Student: What is the starting design, and how does it sit on its target?

The target, a DUF4388 domain-containing protein from Calidithermus: MVISGNLKESPFQTLIGHFQDRTGVLELWNMPGLKDCKLWVKRGHLRCIEIGKEYIADPLKARDILLGIIAAREGAFELTYKEFKTPCDPALHWPLERVVTSLSLIEEDITLRTIEMPPPNVTYLISGDEGLLDLNNSFFWKRARPMLQHGATAEQIAKALGISLKLSCYYLARLEWLGAVKPAADVIEIEF

The starting 64-residue minibinder: MIEEILEFAESIARSEAKNVLKLFREGAKKLAKKGSKELGISEKNILRFLRFKTAELIWSYHIN

This is the structural model for those sequences.
Amino acid sequence: MVISGNLKESPFQTLIGHFQDRTGVLELWNMPGLKDCKLWVKRGHLRCIEIGKEYIADPLKARDILLGIIAAREGAFELTYKEFKTPCDPALHWPLERVVTSLSLIEEDITLRTIEMPPPNVTYLISGDEGLLDLNNSFFWKRARPMLQHGATAEQIAKALGISLKLSCYYLARLEWLGAVKPAADVIEIEF
Amino acid sequence: MIEEILEFAESIARSEAKNVLKLFREGAKKLAKKGSKELGISEKNILRFLRFKTAELIWSYHIN
């Protein structure tokens, strides 16, 4: 069975309701600023993200791509319910509804501008260790922390990790809100 | 009241419901209004905390 339409009328959050324990492939194209992609879903679990015949193995890049799709207001989709042999290795095993729920809450924070996003070129430093328990499981924190120990901008982290500037800025803003990082100027100013 | 806010985020993250986002939005609105009244913190700030904490817990329970 095939279901097709557009993201303007059926946002991605609505589309994933069609995958409740189902197996199939969701193809998405013509999203402004985003590459065409396929999402391979088995029994409600995201197995592969395909972009231009490549499979995304990095969980942080996968999260970034899904966040972009969640934010999309234009684009076309085609959902095909079919069995398939998982085409990527290593494969994801992400419950799609839960992933999209988590990322939709993040997108809502960005859209509502409830978090002040850092300028992409301001250097941040580690300023404390509060919240480390919740951050130890964060894909972003584990990879960005070494950079932040010596000072890093959102732009530098985005480039180093291969993620969008938007996602890098968002995670840096969250770290600042938790008290884990501060602008370098604020840290140095306290001493003098 | 802070314990009630954290328990709500936990309950959403542990939920086996098929539309967890809807459950979150309905409950979070009511809880933010109640929490704002009791804590003297804006509803906007309570909702921001709820979205942040709930998103993190969902990911922690189901993806990591």

Tutor: All the structures and binding effects we discuss are computed, and none is measured. The binder docks mainly through its third helix, which runs from the target's Trp94 and Val99, past Leu105, to Thr114 and Trp177. Its second helix adds contacts with the target's Thr101, Leu105 and Glu108, and the preceding loop reaches the target's Arg98. Each mutant is compared with the current lead, initially this design.

Student: What does Glu56→Val do in the binder's third helix?

Tutor: Its predicted effect is neutral. Glu56 lies against the target's Asp134, a like charge, whereas valine only grazes it. Relief from repulsion may be offset by lost packing. The current lead stays.

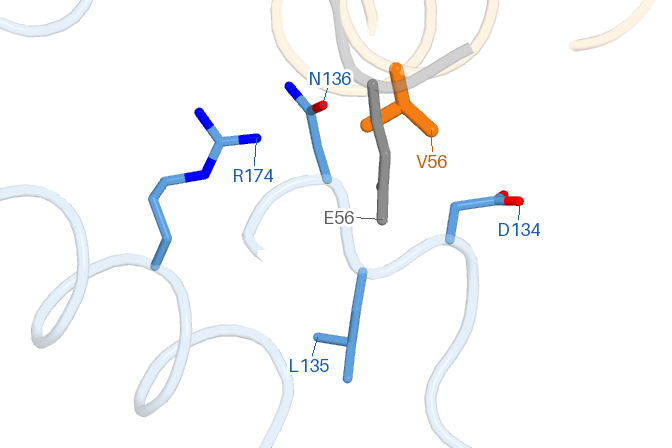
Glu56→Val near the target's Asp134 and Arg174, with the old side chain gray, the new one orange and target residues blue. Throughout, dashed lines are the polar contacts of just the one model drawn; only those that persist from model to model count as bonds in the text.

Student: And Leu21→His, in the second helix?

Tutor: Predicted binding is about the same, so leucine remains. It rests on the target's Thr101 and Leu105. Histidine keeps Thr101 but trades Leu105 for a hydrogen bond to the target's Glu108, apparently an even exchange.

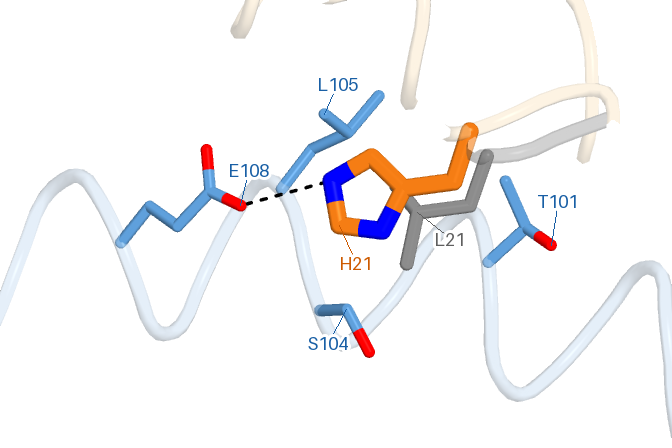
Leu21→His with the target's Thr101, Leu105 and Glu108.

Student: Does reversing a charge with Lys18→Glu matter?

Tutor: It is computed to make little difference and is not kept. This second-helix lysine touches the target's Gln20, while glutamate just brushes the target's Glu97. The position seems too peripheral for charge to count.

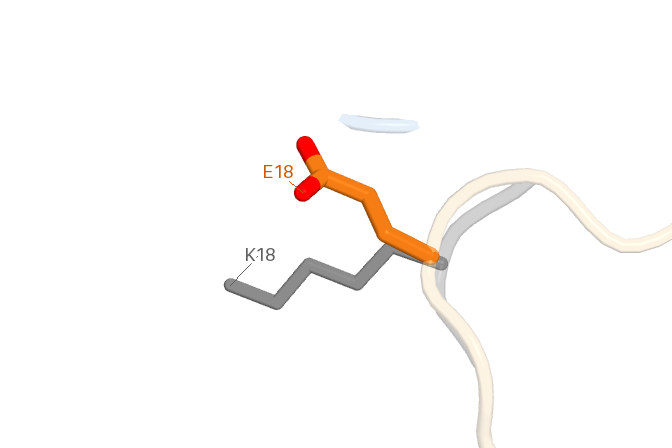
Lys18→Glu, with the old binder overlaid on the new pose and no target residue near enough to draw.

Student: What about Lys53→Met, in the third helix?

Tutor: The prediction hardly moves, and lysine stays. Its salt bridge to the target's Asp134 disappears, and methionine finds no lasting partner. That bridge probably contributes little, as is common when water competes for the charges.

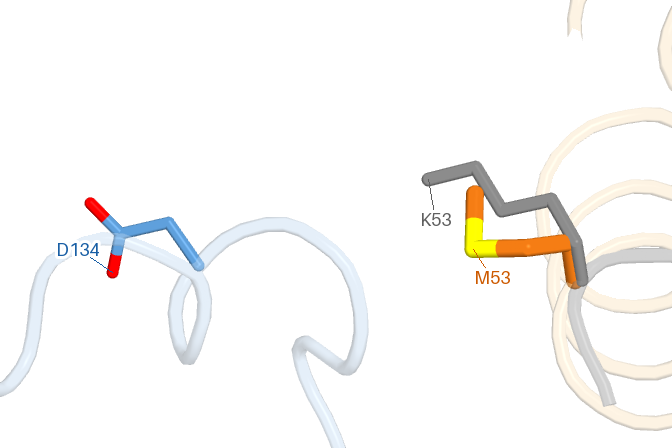
Lys53→Met beside the target's Asp134.

Student: How does Arg51→Val fare on the same helix?

Tutor: It is computed to be neutral, leaving the current lead in place. Arginine lies along the target's Leu105, Glu108 and Asp109, with a salt bridge to Asp109 and a hydrogen bond to Thr114. Valine retains only packing on Leu105 and Asp109. A new salt bridge from the binder's Lys44 to the target's Glu116 may compensate.

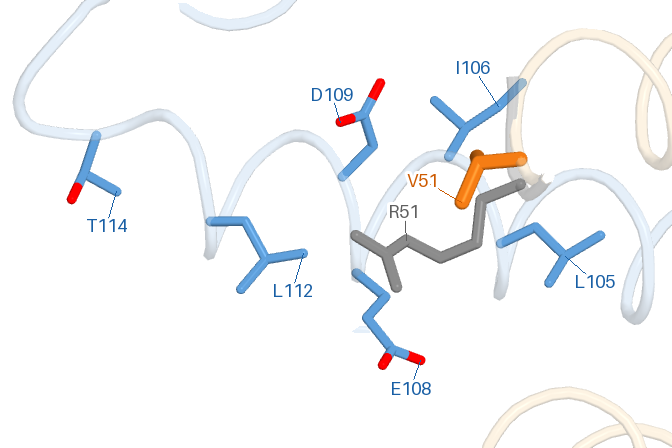
Arg51→Val among the target's Leu105, Glu108, Asp109 and Thr114.

Student: What happens with Ala17→Pro, near the start of the second helix?

Tutor: It is predicted to strengthen binding by a large margin, and this mutant becomes the current lead. Alanine makes a backbone hydrogen bond to the target's Arg98; proline instead packs against Glu97 and Arg98. Proline often suits a helix's first turn, and its rigid ring may steady the adjoining loop.

The wider interface shifts too. The binder's His62 gains a hydrogen bond to the target's Arg98, its Ala55 reaches Ile106, and its Arg51 pairs with Glu108, although its Arg48 leaves Thr114. The benefit may therefore extend beyond the ring's own contacts.

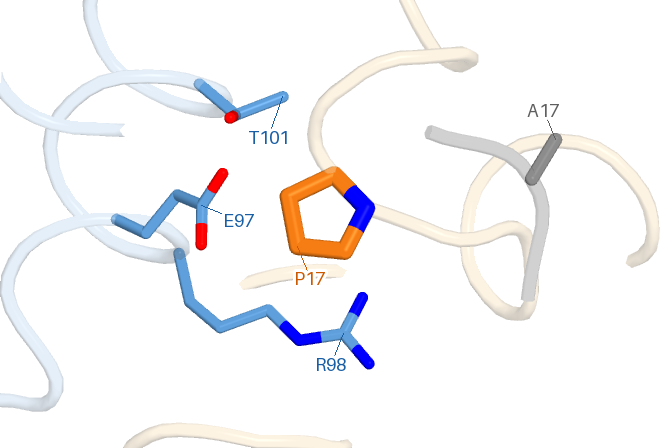
Ala17→Pro by the target's Glu97 and Arg98, with the old binder overlaid on the new pose.

Student: With Pro17 in place, what does Arg51→Tyr do?

Tutor: The predicted effect is positive, and Tyr51 joins the current lead. Here arginine bridges to the target's Glu108 and touches Asp109. Tyrosine packs against both, hydrogen-bonds to Glu108 and also covers the target's Leu105 and Leu112. A broad ring with a polar tip plausibly suits this mix of leucines and acids. Valine, neutral in the earlier design, offers neither that reach nor a hydroxyl.

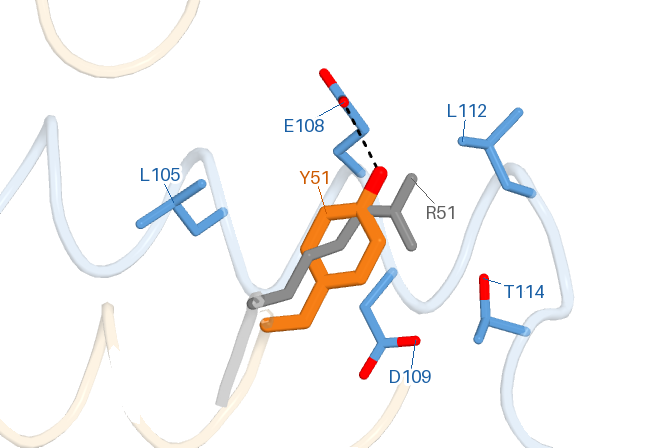
Arg51→Tyr with the target's Leu105, Glu108, Asp109 and Leu112.

Student: And Ile63→Leu, at the end of the third helix?

Tutor: That is computed to be unfavorable, so isoleucine stays. It fits against the target's Trp94, Pro95, Arg98 and Val99. Leucine loses Arg98, and farther along, the binder's Ala55 stops packing on the target's Ser102. The two side chains are isomers, which suggests that branching matters here as well as hydrophobicity.

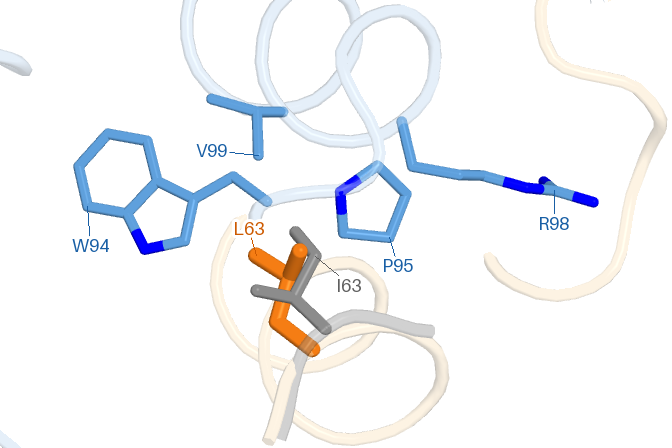
Ile63→Leu against the target's Trp94, Pro95, Arg98 and Val99.

Student: What comes of Glu16→Tyr, in the binder's loop?

Tutor: Predicted binding is essentially unchanged, and the mutation is dropped. Glutamate scarcely reaches the target's Arg98, whereas tyrosine packs on Glu97, Arg98 and Thr101 and hydrogen-bonds to Glu97 and Thr101. However, the binder's Pro17 loses its packing, and its Ser15 loses a backbone hydrogen bond to Arg98. The new contacts seem merely to replace old ones.

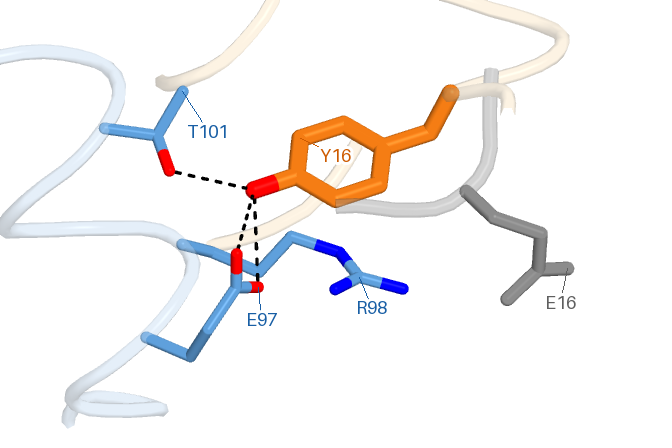
Glu16→Tyr near the target's Glu97, Arg98 and Thr101, with the old binder overlaid on the new pose.

Student: Does Leu47→Gln change anything?

Tutor: Its computed effect is negligible, so leucine remains. Neither side chain at this third-helix position holds a persistent contact with the target, which probably explains the indifference.

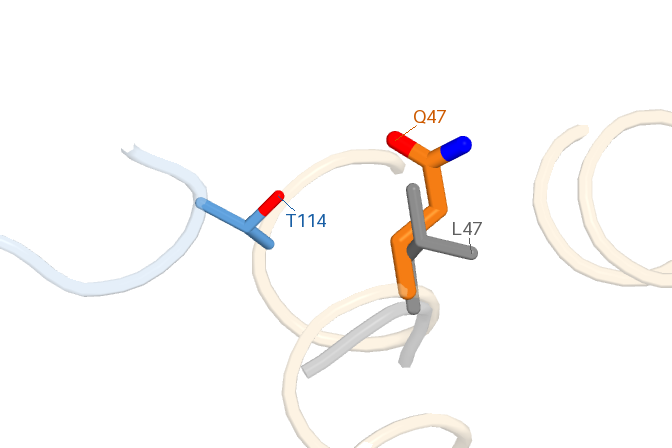
Leu47→Gln near the target's Thr114.

Student: How about Trp59→Phe, further along that helix?

Tutor: The predicted effect is strongly negative, and tryptophan is retained. It packs against the target's Arg63, Trp94 and Val99. Phenylalanine keeps Arg63 and Val99 and touches Asn136, but no longer meets Trp94. The binder's Ile63 also loses contact with the target's Arg98. The smaller ring likely underfills the site, so being aromatic seems insufficient.

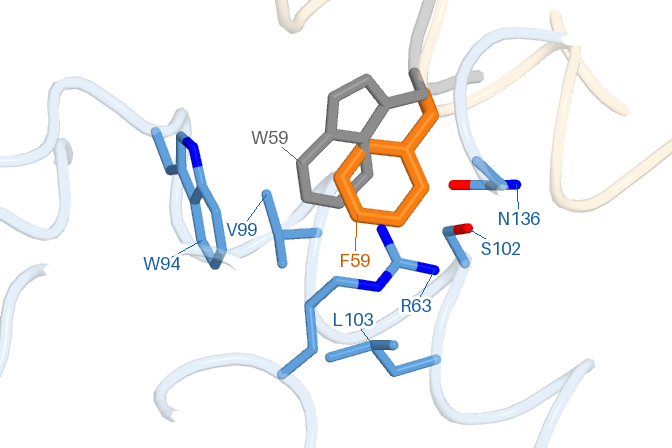
Trp59→Phe among the target's Arg63, Trp94, Val99 and Asn136.

Student: What does Glu56→Gln give?

Tutor: It is computed to be about even with the current lead, which keeps glutamate. Glutamine replaces the like-charge encounter with the target's Asp134 by a hydrogen bond, though it loses contact with Asn136. Since valine is also neutral here, that repulsion seems to cost little.

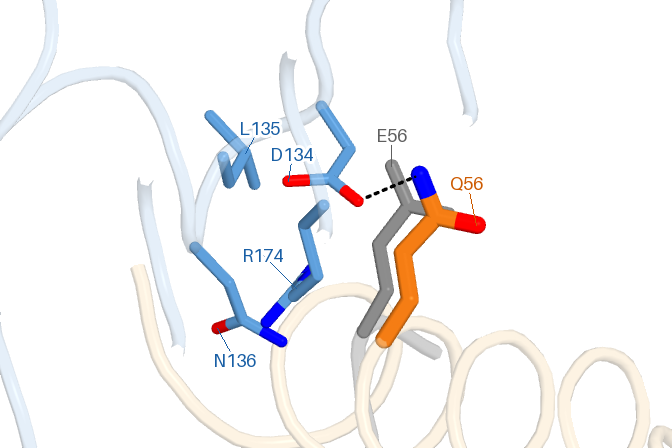
Glu56→Gln with the target's Asp134, Asn136 and Arg174.

Student: And Arg48→His, in the third helix?

Tutor: This mutation is computed to be favorable and enters the current lead. In the Pro17 and Tyr51 design, arginine packs only on the target's Trp177. Histidine keeps that, adds packing on Thr114, Ile115 and Tyr170, and hydrogen-bonds to Asp109 and Thr114. The binder's Tyr51 now reaches Thr114 as well. A compact ring that can both donate and accept hydrogen bonds may fit here better than a long, flexible chain.

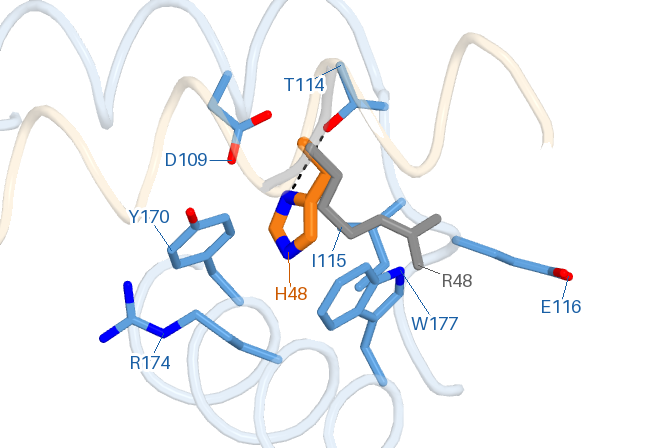
Arg48→His with the target's Asp109, Thr114, Ile115, Tyr170 and Trp177.

Student: What about Lys44→Arg, a turn earlier?

Tutor: No appreciable change is predicted, so lysine stays. It skims the target's Arg113 and Thr114, while arginine hydrogen-bonds to the backbone of Arg113. Such a bond to a loop at the interface's rim may add little.

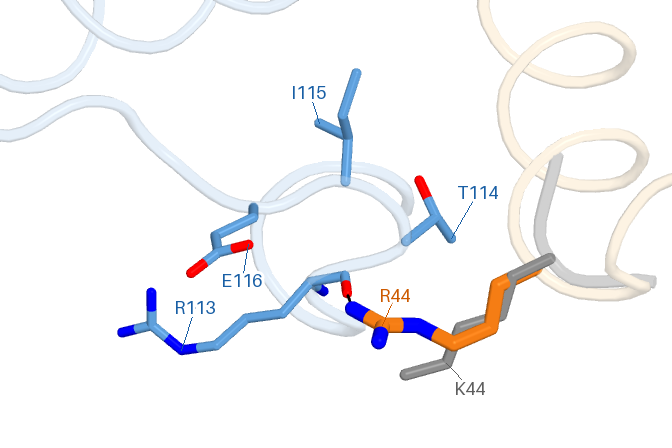
Lys44→Arg beside the target's Arg113 and Thr114.

Student: And Lys18→Arg, in the second helix?

Tutor: The predicted effect is neutral, and it is not adopted. Both side chains make only glancing contact with the target's Glu97. As with glutamate here, there seems to be little to engage.

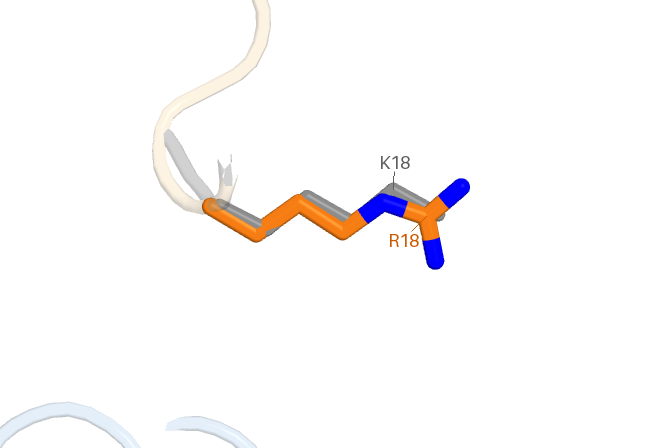
Lys18→Arg, with no target residue near enough to draw.

Student: Which design comes out best overall?

Tutor: The one combining Ala17→Pro, Arg51→Tyr and Arg48→His. It is predicted to bind far better than the start, and its interface is modelled with confidence.

Its sequence is: MIEEILEFAESIARSEPKNVLKLFREGAKKLAKKGSKELGISEKNILHFLYFKTAELIWSYHIN

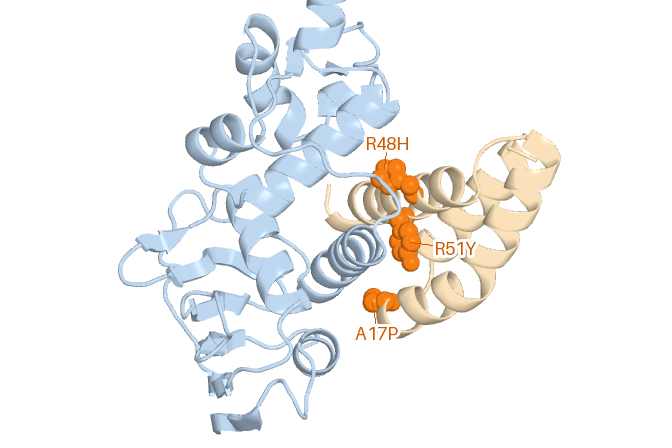
The final complex, with the target pale blue, the binder pale orange and the side chains that differ from the start as orange spheres.

Student: So what does this target want from a binder?

Tutor: The predictions favor a helix with well-fitted side chains at both ends of its contact face. At one end, the binder's large Trp59 and beta-branched Ile63 cover the target's Trp94 and Val99. At the other, they favor rings that also form hydrogen bonds: Tyr51 across the target's Leu105, Glu108 and Leu112, and His48 among Asp109, Thr114 and Trp177. On the neighboring helix, they favor a rigid Pro17 against the target's Glu97 and Arg98.

The binder's Phe24, Ala55 and Ile58 line the target's central helix, and its Phe49 and Phe52 meet Trp177, though no mutant tests their importance.

The predictions argue against shrinking Trp59 to phenylalanine, reshaping Ile63 to leucine, or adding contacts that simply displace others. They show little return from adjusting charge or polarity at binder positions 18, 21, 44, 47, 53 and 56.